Antibody Fv variants against the ParE toxin

The target is the bacterial toxin ParE of the parDE type II toxin-antitoxin system.

Target sequence: MSCWTVRLTDRAAQDVEDILDWTLEQFGPLQLESYTDVINDALEALNAGPQLIDVRWRPELGDDVATLHVARHGRKGRHQLVFRVDETACLIEILRVLHDSMDLQRHLDS

Starting Fv, with VH and VL each numbered sequentially: VH: EVQLVQSGAEVKKPGSSVKVSCKASGYTFRRRLISWVRQAPGQGLEWMGVIALSIDFINYAQKFQGRVTITADESTSTAYMELSSLRSEDTAVYYCARPSREIPGAFKYWGQGTLVTVSS VL: NFMLTQPHSVSESPGKTVTISCTRSSGDIEIDSVQWYQQRPGSAPTTVIYENNKRPSGVPDRFSGSIDSSSNSASLTISGLKTEDEADYYCQSFDFLSELQVFGGGTKLTVL

This is the structural model for those sequences.
């Protein structure tokens, strides 16, 4: 059994809300429903801990910072979870949810 | 009431650039996307690109990639579309448009259109 | 990247029914919703159908939309045609993976 807890920061929660609002307005409710599942499935995958094959460690962004792209297992998506790992607390904290075209350093500093 | 008011008609020479403005009112500007759509005389609608400030996202149709720049000024609630290296086939009415939660996936609000004429 | 193909023109008499087709070149029509716009000369488009078959408030119920997965197409049907229905009609859908909007080429409806 994994000890890991996955939590969103206030900023990451706002990122998700903004992404889903945009998805609804731009693409409609069918894509909103599907993409909500894609994002939630990626978040749930981290409950097994950060040692997933598709996790990418990002030392340039900070110690214990990694990313997981939401497009997993043939699912379509454009965003990645940016998270920090606290192994002592067994905590994965989602810092941001950002579009994969963005400069991560620039958007984490803001 | 939501309104999108565009800048006036322009006549341009080939090789120059045009920048069309779209001033928004009646809603929180940064919370809604703005798309740009053009229509050449006697032709169909052609989507050019989008800006979504709330998610810091801009995207362009492939046909216009490299020639179009979409920007926004939040302090004036105004979006801009700039098209460079103009050719006669860029003569068109340029619209800004945004969706609405009332009819998701559709452009409910349109600007009045801006005629850009490219002639020598 | 896909295209939406519409007939260039259709015509029909007042009181009759017309159907305008919109065929998607690749990817399933049912995955990304289809919208329909009416455009009269000199005016911006207005939405007459969204989410394949829903009407915005104020659009008469003689306008209807449908999807046919076997032909990979959408249709706009206008029954009880009126002379004021004479306009250009566009379908529109999405390329969700590429984050693009796609319009059909447009159909000129003439009411004779």
């Amino acid at each position: 059994m994994s000890c890991w807890t996955v939590r969103l920061t206030d900023r990451a929660a706002q990122d998700v809300e903004d992404i889903l609002d945009w998805t609804l307005e731009q693409f409609g409710p069918l894509q909103l429903e599907s993409y909500t599942d894609v994002i939630n499935d990626a978040l749930e995958a981290l409950n097994a801990g950060p040692q997933l094959i598709d996790v990418r460690w990002r030392p340039e962004l900070g110690d214990d910072v990694a990313t997981l792209h939401v497009a997993r297992h043939g699912r379509k998506g454009r965003h990645q979870l940016v998270f920090r790992v606290d192994e002592t607390a067994c905590l994965i904290e989602i810092l941001r949810v950002l579009h994969d075209s963005m400069d991560l350093q620039r958007h984490l500093d803001s | 009431e939501v309104q999108l008011v565009q800048s006036g008609a322009e006549v341009k020479k080939p090789g120059s650039s045009v920048k069309v403005s779209c001033k928004a009112s009646g809603y929180t500007f940064r919370r809604r996307l703005i798309s740009w759509v053009r229509q050449a005389p006697g032709q169909g609608l052609e989507w050019m690109g989008v800006i979504a400030l709330s998610i810091d996202f801009i995207n362009y149709a492939q046909k216009f990639q490299g020639r179009v720049t979409i920007t926004a000024d939040e302090s004036t609630s105004t979006a801009y579309m700039e098209l460079s290296s103009l050719r006669s086939e860029d003569t068109a009415v340029y619209y800004c448009a945004r969706p609405s939660r009332e009819i998701p996936g559709a452009f409910k609000y349109w600007g009045q259109g801006t005629l850009v004429t490219v002639s020598s | 990247n896909f295209m939406l193909t519409q007939p260039h023109s259709v015509s029909e008499s007042p009181g009759k029914t017309v159907t305008i087709s919109c065929t998607r070149s690749s990817g399933d029509i049912e995955i990304d919703s289809v919208q329909w716009y009416q455009q009269r000369p000199g005016s911006a488009p207005t939405t007459v159908i969204y989410e394949n078959n829903k009407r915005p408030s104020g659009v008469p119920d003689r306008f209807s939309g449908s999807i046919d997965s076997s032909s990979n197409s959408a249709s706009l049907t206008i029954s009880g045609l009126k002379t004021e229905d004479e306009a250009d009609y566009y379908c529109q859908s999405f390329d969700f993976l590429s984050e693009l909007q796609v319009f059909g080429g447009g159909t000129k409806l003439t009411v004779l």

All structures and outcomes below are computed predictions, untested by experiment.

(1) VH R32E with VL I31T/E51D is expected to enhance affinity greatly. VH position 32 gives up its salt bridge to target E25, which pairs with VH R98 instead, and VH P104 gains contact with target P29. VL T31 keeps the backbone hydrogen bond to target Q31, and VL D51 still lies against target P29. The rearrangement around target E25 may be responsible, though no mutation is tested alone. All three carry forward.

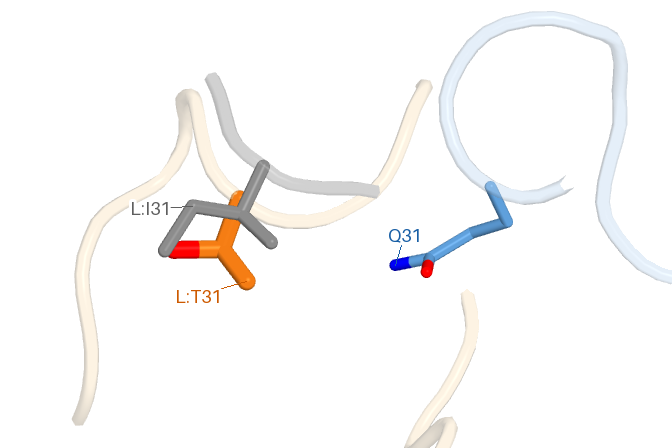
VL I31T beside target Q31, with the old side chain gray, the new one orange and the target blue. Here and below, any dashes link polar atoms that lie close in one sampled model; a bond that most other predictions lack is treated as absent in the text.

(2) For VH G105H with VL F96N, a large reduction in affinity is predicted. VH G105 had formed a backbone hydrogen bond with target E25, and VL F96 had rested against target F27, Q31 and Y35. This candidate cannot be placed reliably on the target, so crowding at the glycine site and lost aromatic packing are only possible explanations.

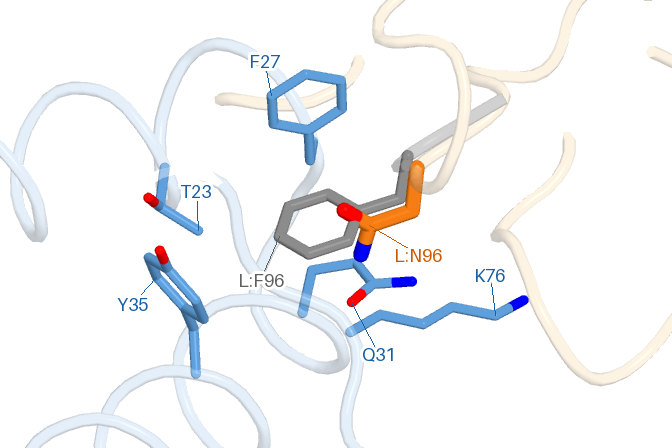
VL F96N overlaid on the earlier design's pose, with target T23, F27, Q31, Y35 and K76.

(3) VL F94G/L97I/E99D leaves predicted affinity essentially unchanged and is not kept. VL G94 loses most of the packing on target Q26 and F27, while VL I97 meets target K76 and G77 without the backbone bond to R78. VL D99 retains the polar links to target R78 and H99 but sheds its packing. New hydrogen bonds from VL S33 and Q101 to the target backbone may compensate.

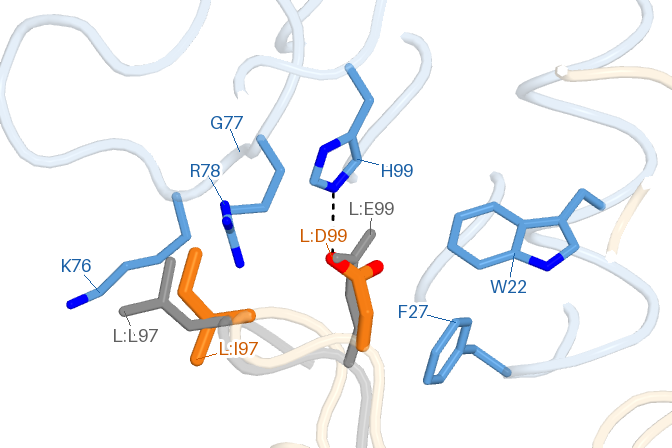
VL L97I/E99D with target W22, F27, K76, G77, R78 and H99.

(4) VH V50H with VL D32Y/F96H is expected to reduce affinity sharply. The mutations replace a valine at the edge of target Q26, an aspartate hydrogen-bonded to target Q31 and the phenylalanine against target F27 and Y35. The modelled placement is too uncertain to reveal new contacts or a cause.

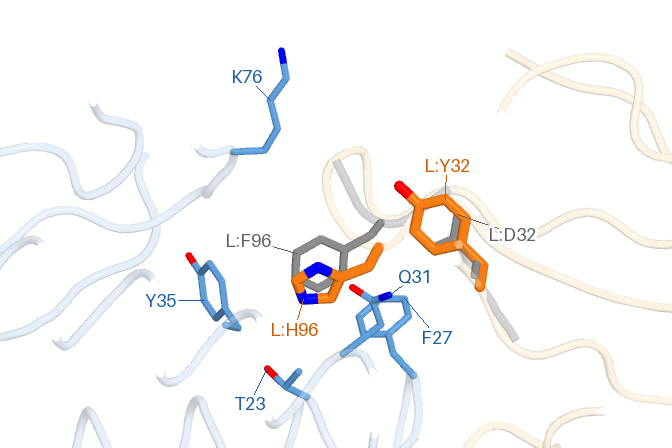
VL D32Y/F96H with target T23, F27, Q31, Y35 and K76.

(5) Predicted affinity falls steeply with VH E32R/P99A. The arginine regains its salt bridge to target E25, and the alanine contacts that residue as the proline did. However, VH I55 loses target D18 and I19, and VL E99 loses target W22, suggesting a poorer fit along the target helix.

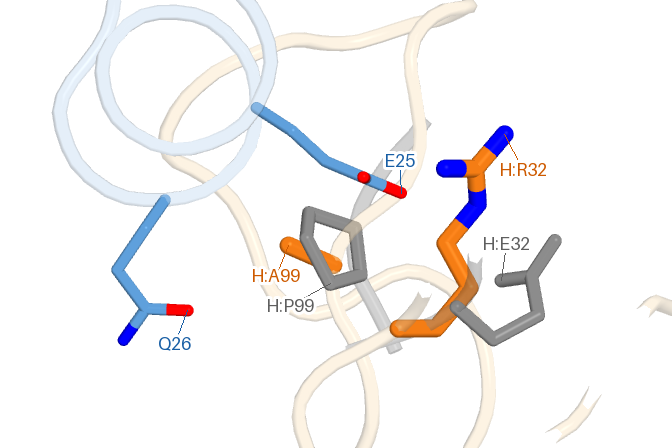
VH E32R/P99A with target E25 and Q26.

(6) VL T31L/F94G is expected to enhance affinity and becomes the best design so far. VL L31 loses the backbone bond to target Q31, and VH R31 its salt bridge to target D18. With the VL F94 ring gone from target Q26 and F27, VL Q101 hydrogen-bonds to the Q26 backbone. Glycine may make room for this bond, although candidate 3 has both without a net gain, so the accompanying mutations appear to matter.

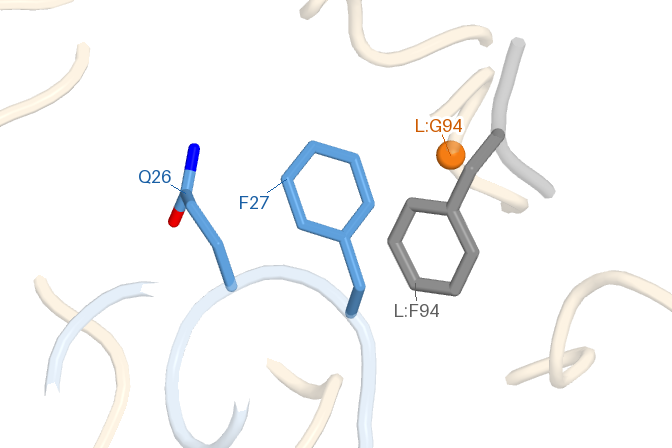
VL F94G with target Q26 and F27.

(7) Little change in affinity is expected from VH R30K/A52V/R98K, which is set aside. Neither lysine maintains its arginine's salt bridge, to target D18 and E25 respectively. The larger VH V52 takes over from VH L33 against target W22, and VH D56 pairs with target R106, so gains and losses plausibly cancel.

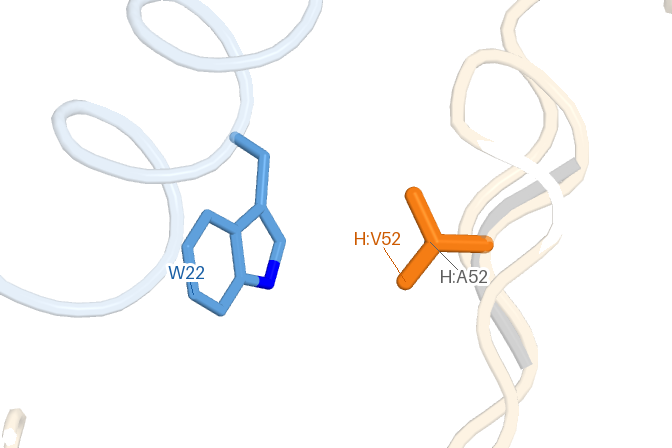
VH A52V with target W22.

(8) VH A52F/G105E with VL S33L is predicted to reduce affinity greatly. Larger side chains replace three small residues: VH A52 near target W22, VH G105 bonded to the target E25 backbone, and VL S33 near target F27 and G28. Crowding or charge repulsion is conceivable, but no dependable complex emerges to show either.

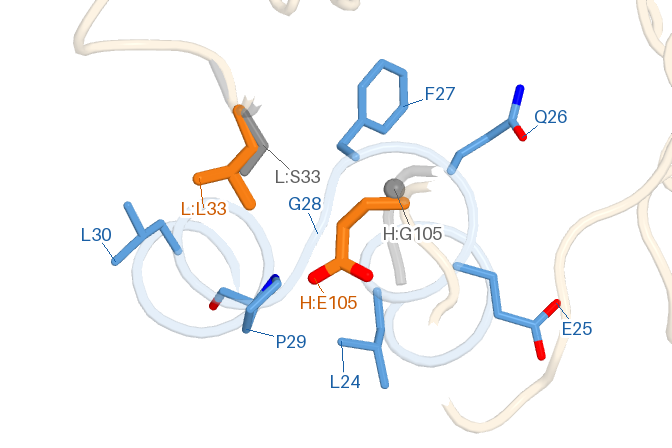
VH G105E and VL S33L overlaid on the earlier design's pose, with target residues L24 through L30.

(9) VL F96P/L97G is expected to reduce affinity. The proline still reaches target F27 and Q31 but not Y35, and the glycine only grazes target K76, where the leucine had packed. The smaller nonpolar surface probably accounts for the decline.

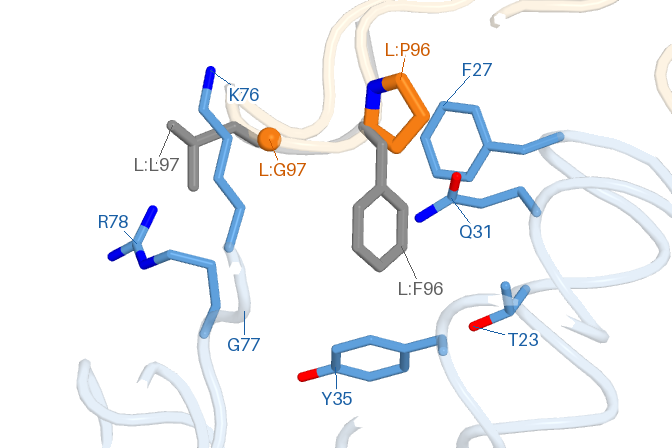
VL F96P/L97G with target T23, F27, Q31, Y35, K76, G77 and R78.

(10) With VH P99Y/S100Y, predicted affinity drops. VH Y99 extends the proline's contact with target E25 to Q26, while VH Y100 finds no stable partner. The VH R98 salt bridge to target E25 disappears, as does packing of VH S54 and I55 on target D18 and I19 respectively. The added bulk may displace these contacts.

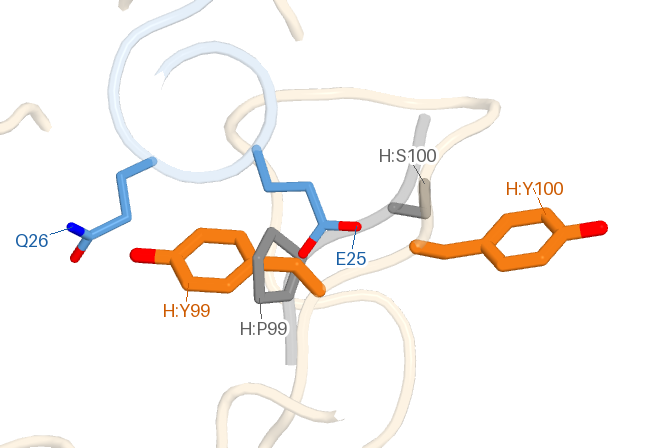
VH P99Y/S100Y with target E25 and Q26.

(11) VL E30L/G94L is expected to reduce affinity substantially. VL position 30 loses its marginal contact with target L30. VL L94 restores packing on target Q26 and F27, but the VL Q101 bond to the Q26 backbone breaks, consistent with a need for space there. VH D56 also loses its bond to target H107, and VL D51 its contact with target P29.

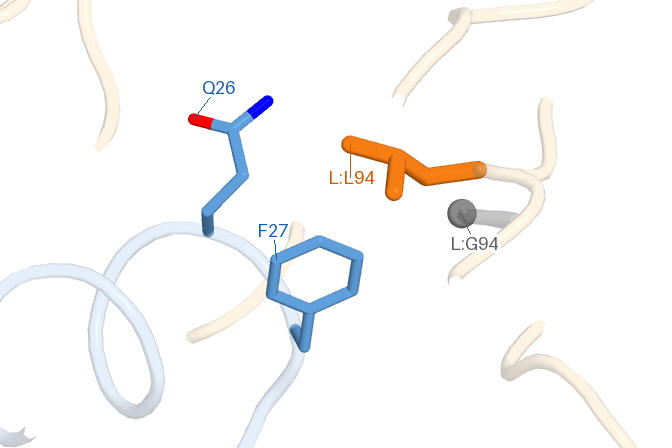
VL G94L with target Q26 and F27.

(12) VH D56L with VL L100V is about neutral for predicted affinity and is not retained. VH L56 trades a hydrogen bond to target H107 for nonpolar contact with target M102, apparently an even exchange. VL position 100 remains on the fringe of target F27.

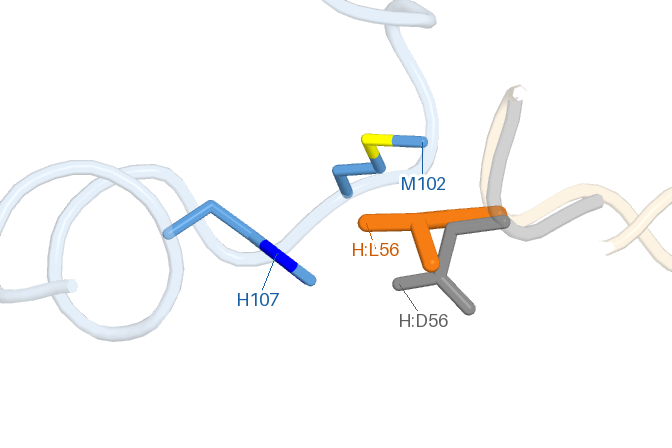
VH D56L with target M102 and H107.

(13) Enhanced affinity is expected from VH L33A/A106G, and both mutations carry forward. VH A33 largely withdraws from target W22, while VH G106, like the alanine, only brushes target E25. VL S33 gains a backbone hydrogen bond with target F27, and VL Q101 adds a bond to target Q26. Smaller residues may let the chains settle better, outweighing the loss of the VH R98 salt bridge and of VH P104 contact with target P29.

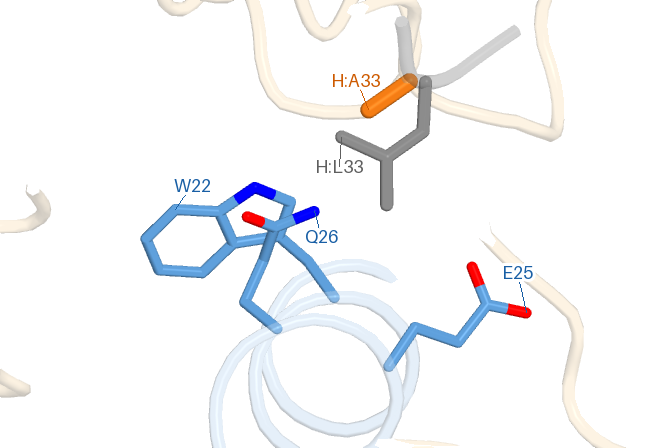
VH L33A with target W22, E25 and Q26.

(14) VH P104N with VL F96T is expected to reduce affinity far below that of the best design so far. VH N104 preserves contact with target L24. VL T96 keeps target F27 and Q31 but loses T23, Y35 and K76, and VL L97 no longer packs against target R78. Losing the ring is the likelier cause, though it is not isolated.

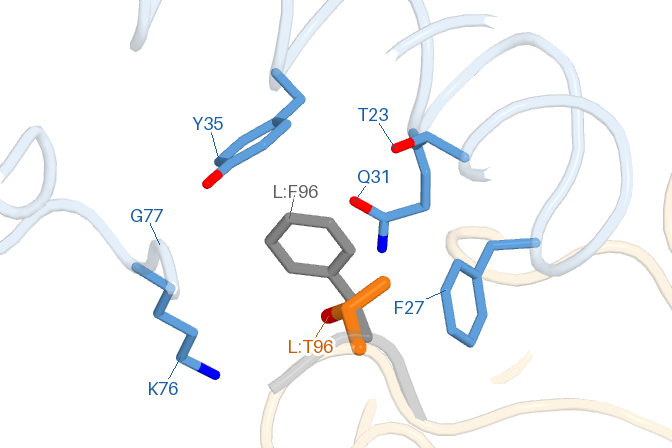
VL F96T with target T23, F27, Q31, Y35, K76 and G77.

Candidate 13 is the best overall, with predicted affinity far above that of the start. It carries VH R32E/L33A/A106G and VL I31L/E51D/F94G.

Final sequence: VH: EVQLVQSGAEVKKPGSSVKVSCKASGYTFRREAISWVRQAPGQGLEWMGVIALSIDFINYAQKFQGRVTITADESTSTAYMELSSLRSEDTAVYYCARPSREIPGGFKYWGQGTLVTVSS VL: NFMLTQPHSVSESPGKTVTISCTRSSGDIELDSVQWYQQRPGSAPTTVIYDNNKRPSGVPDRFSGSIDSSSNSASLTISGLKTEDEADYYCQSGDFLSELQVFGGGTKLTVL

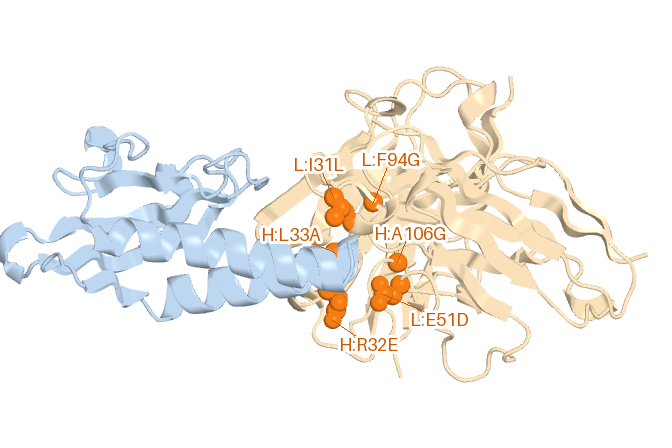
The final complex, with the target pale blue, the binder pale orange and side chains that differ from the start as orange spheres.

The predictions favor a binder that fits closely along target D18 to Y35. Hydrophobic VH I55 and F57 cover target W22, VH R101 pairs with target D21, and an acidic residue at VL 99 engages target R78 and H99. Phenylalanine suits VL 96, against target F27 and Y35, with an aliphatic neighbor at VL 97 on target K76. Small residues are favored at VH 33, 105 and 106 and VL 94, probably because they permit hydrogen bonds to target E25, Q26 and F27. VH 56 appears to accept either aspartate or leucine.

The predictions argue against replacing VL F96, adding bulk at VL 94 or VH 99, 100 and 105, and restoring VH R32 merely for its salt bridge. Because every candidate combines mutations, these single-position preferences remain inferences.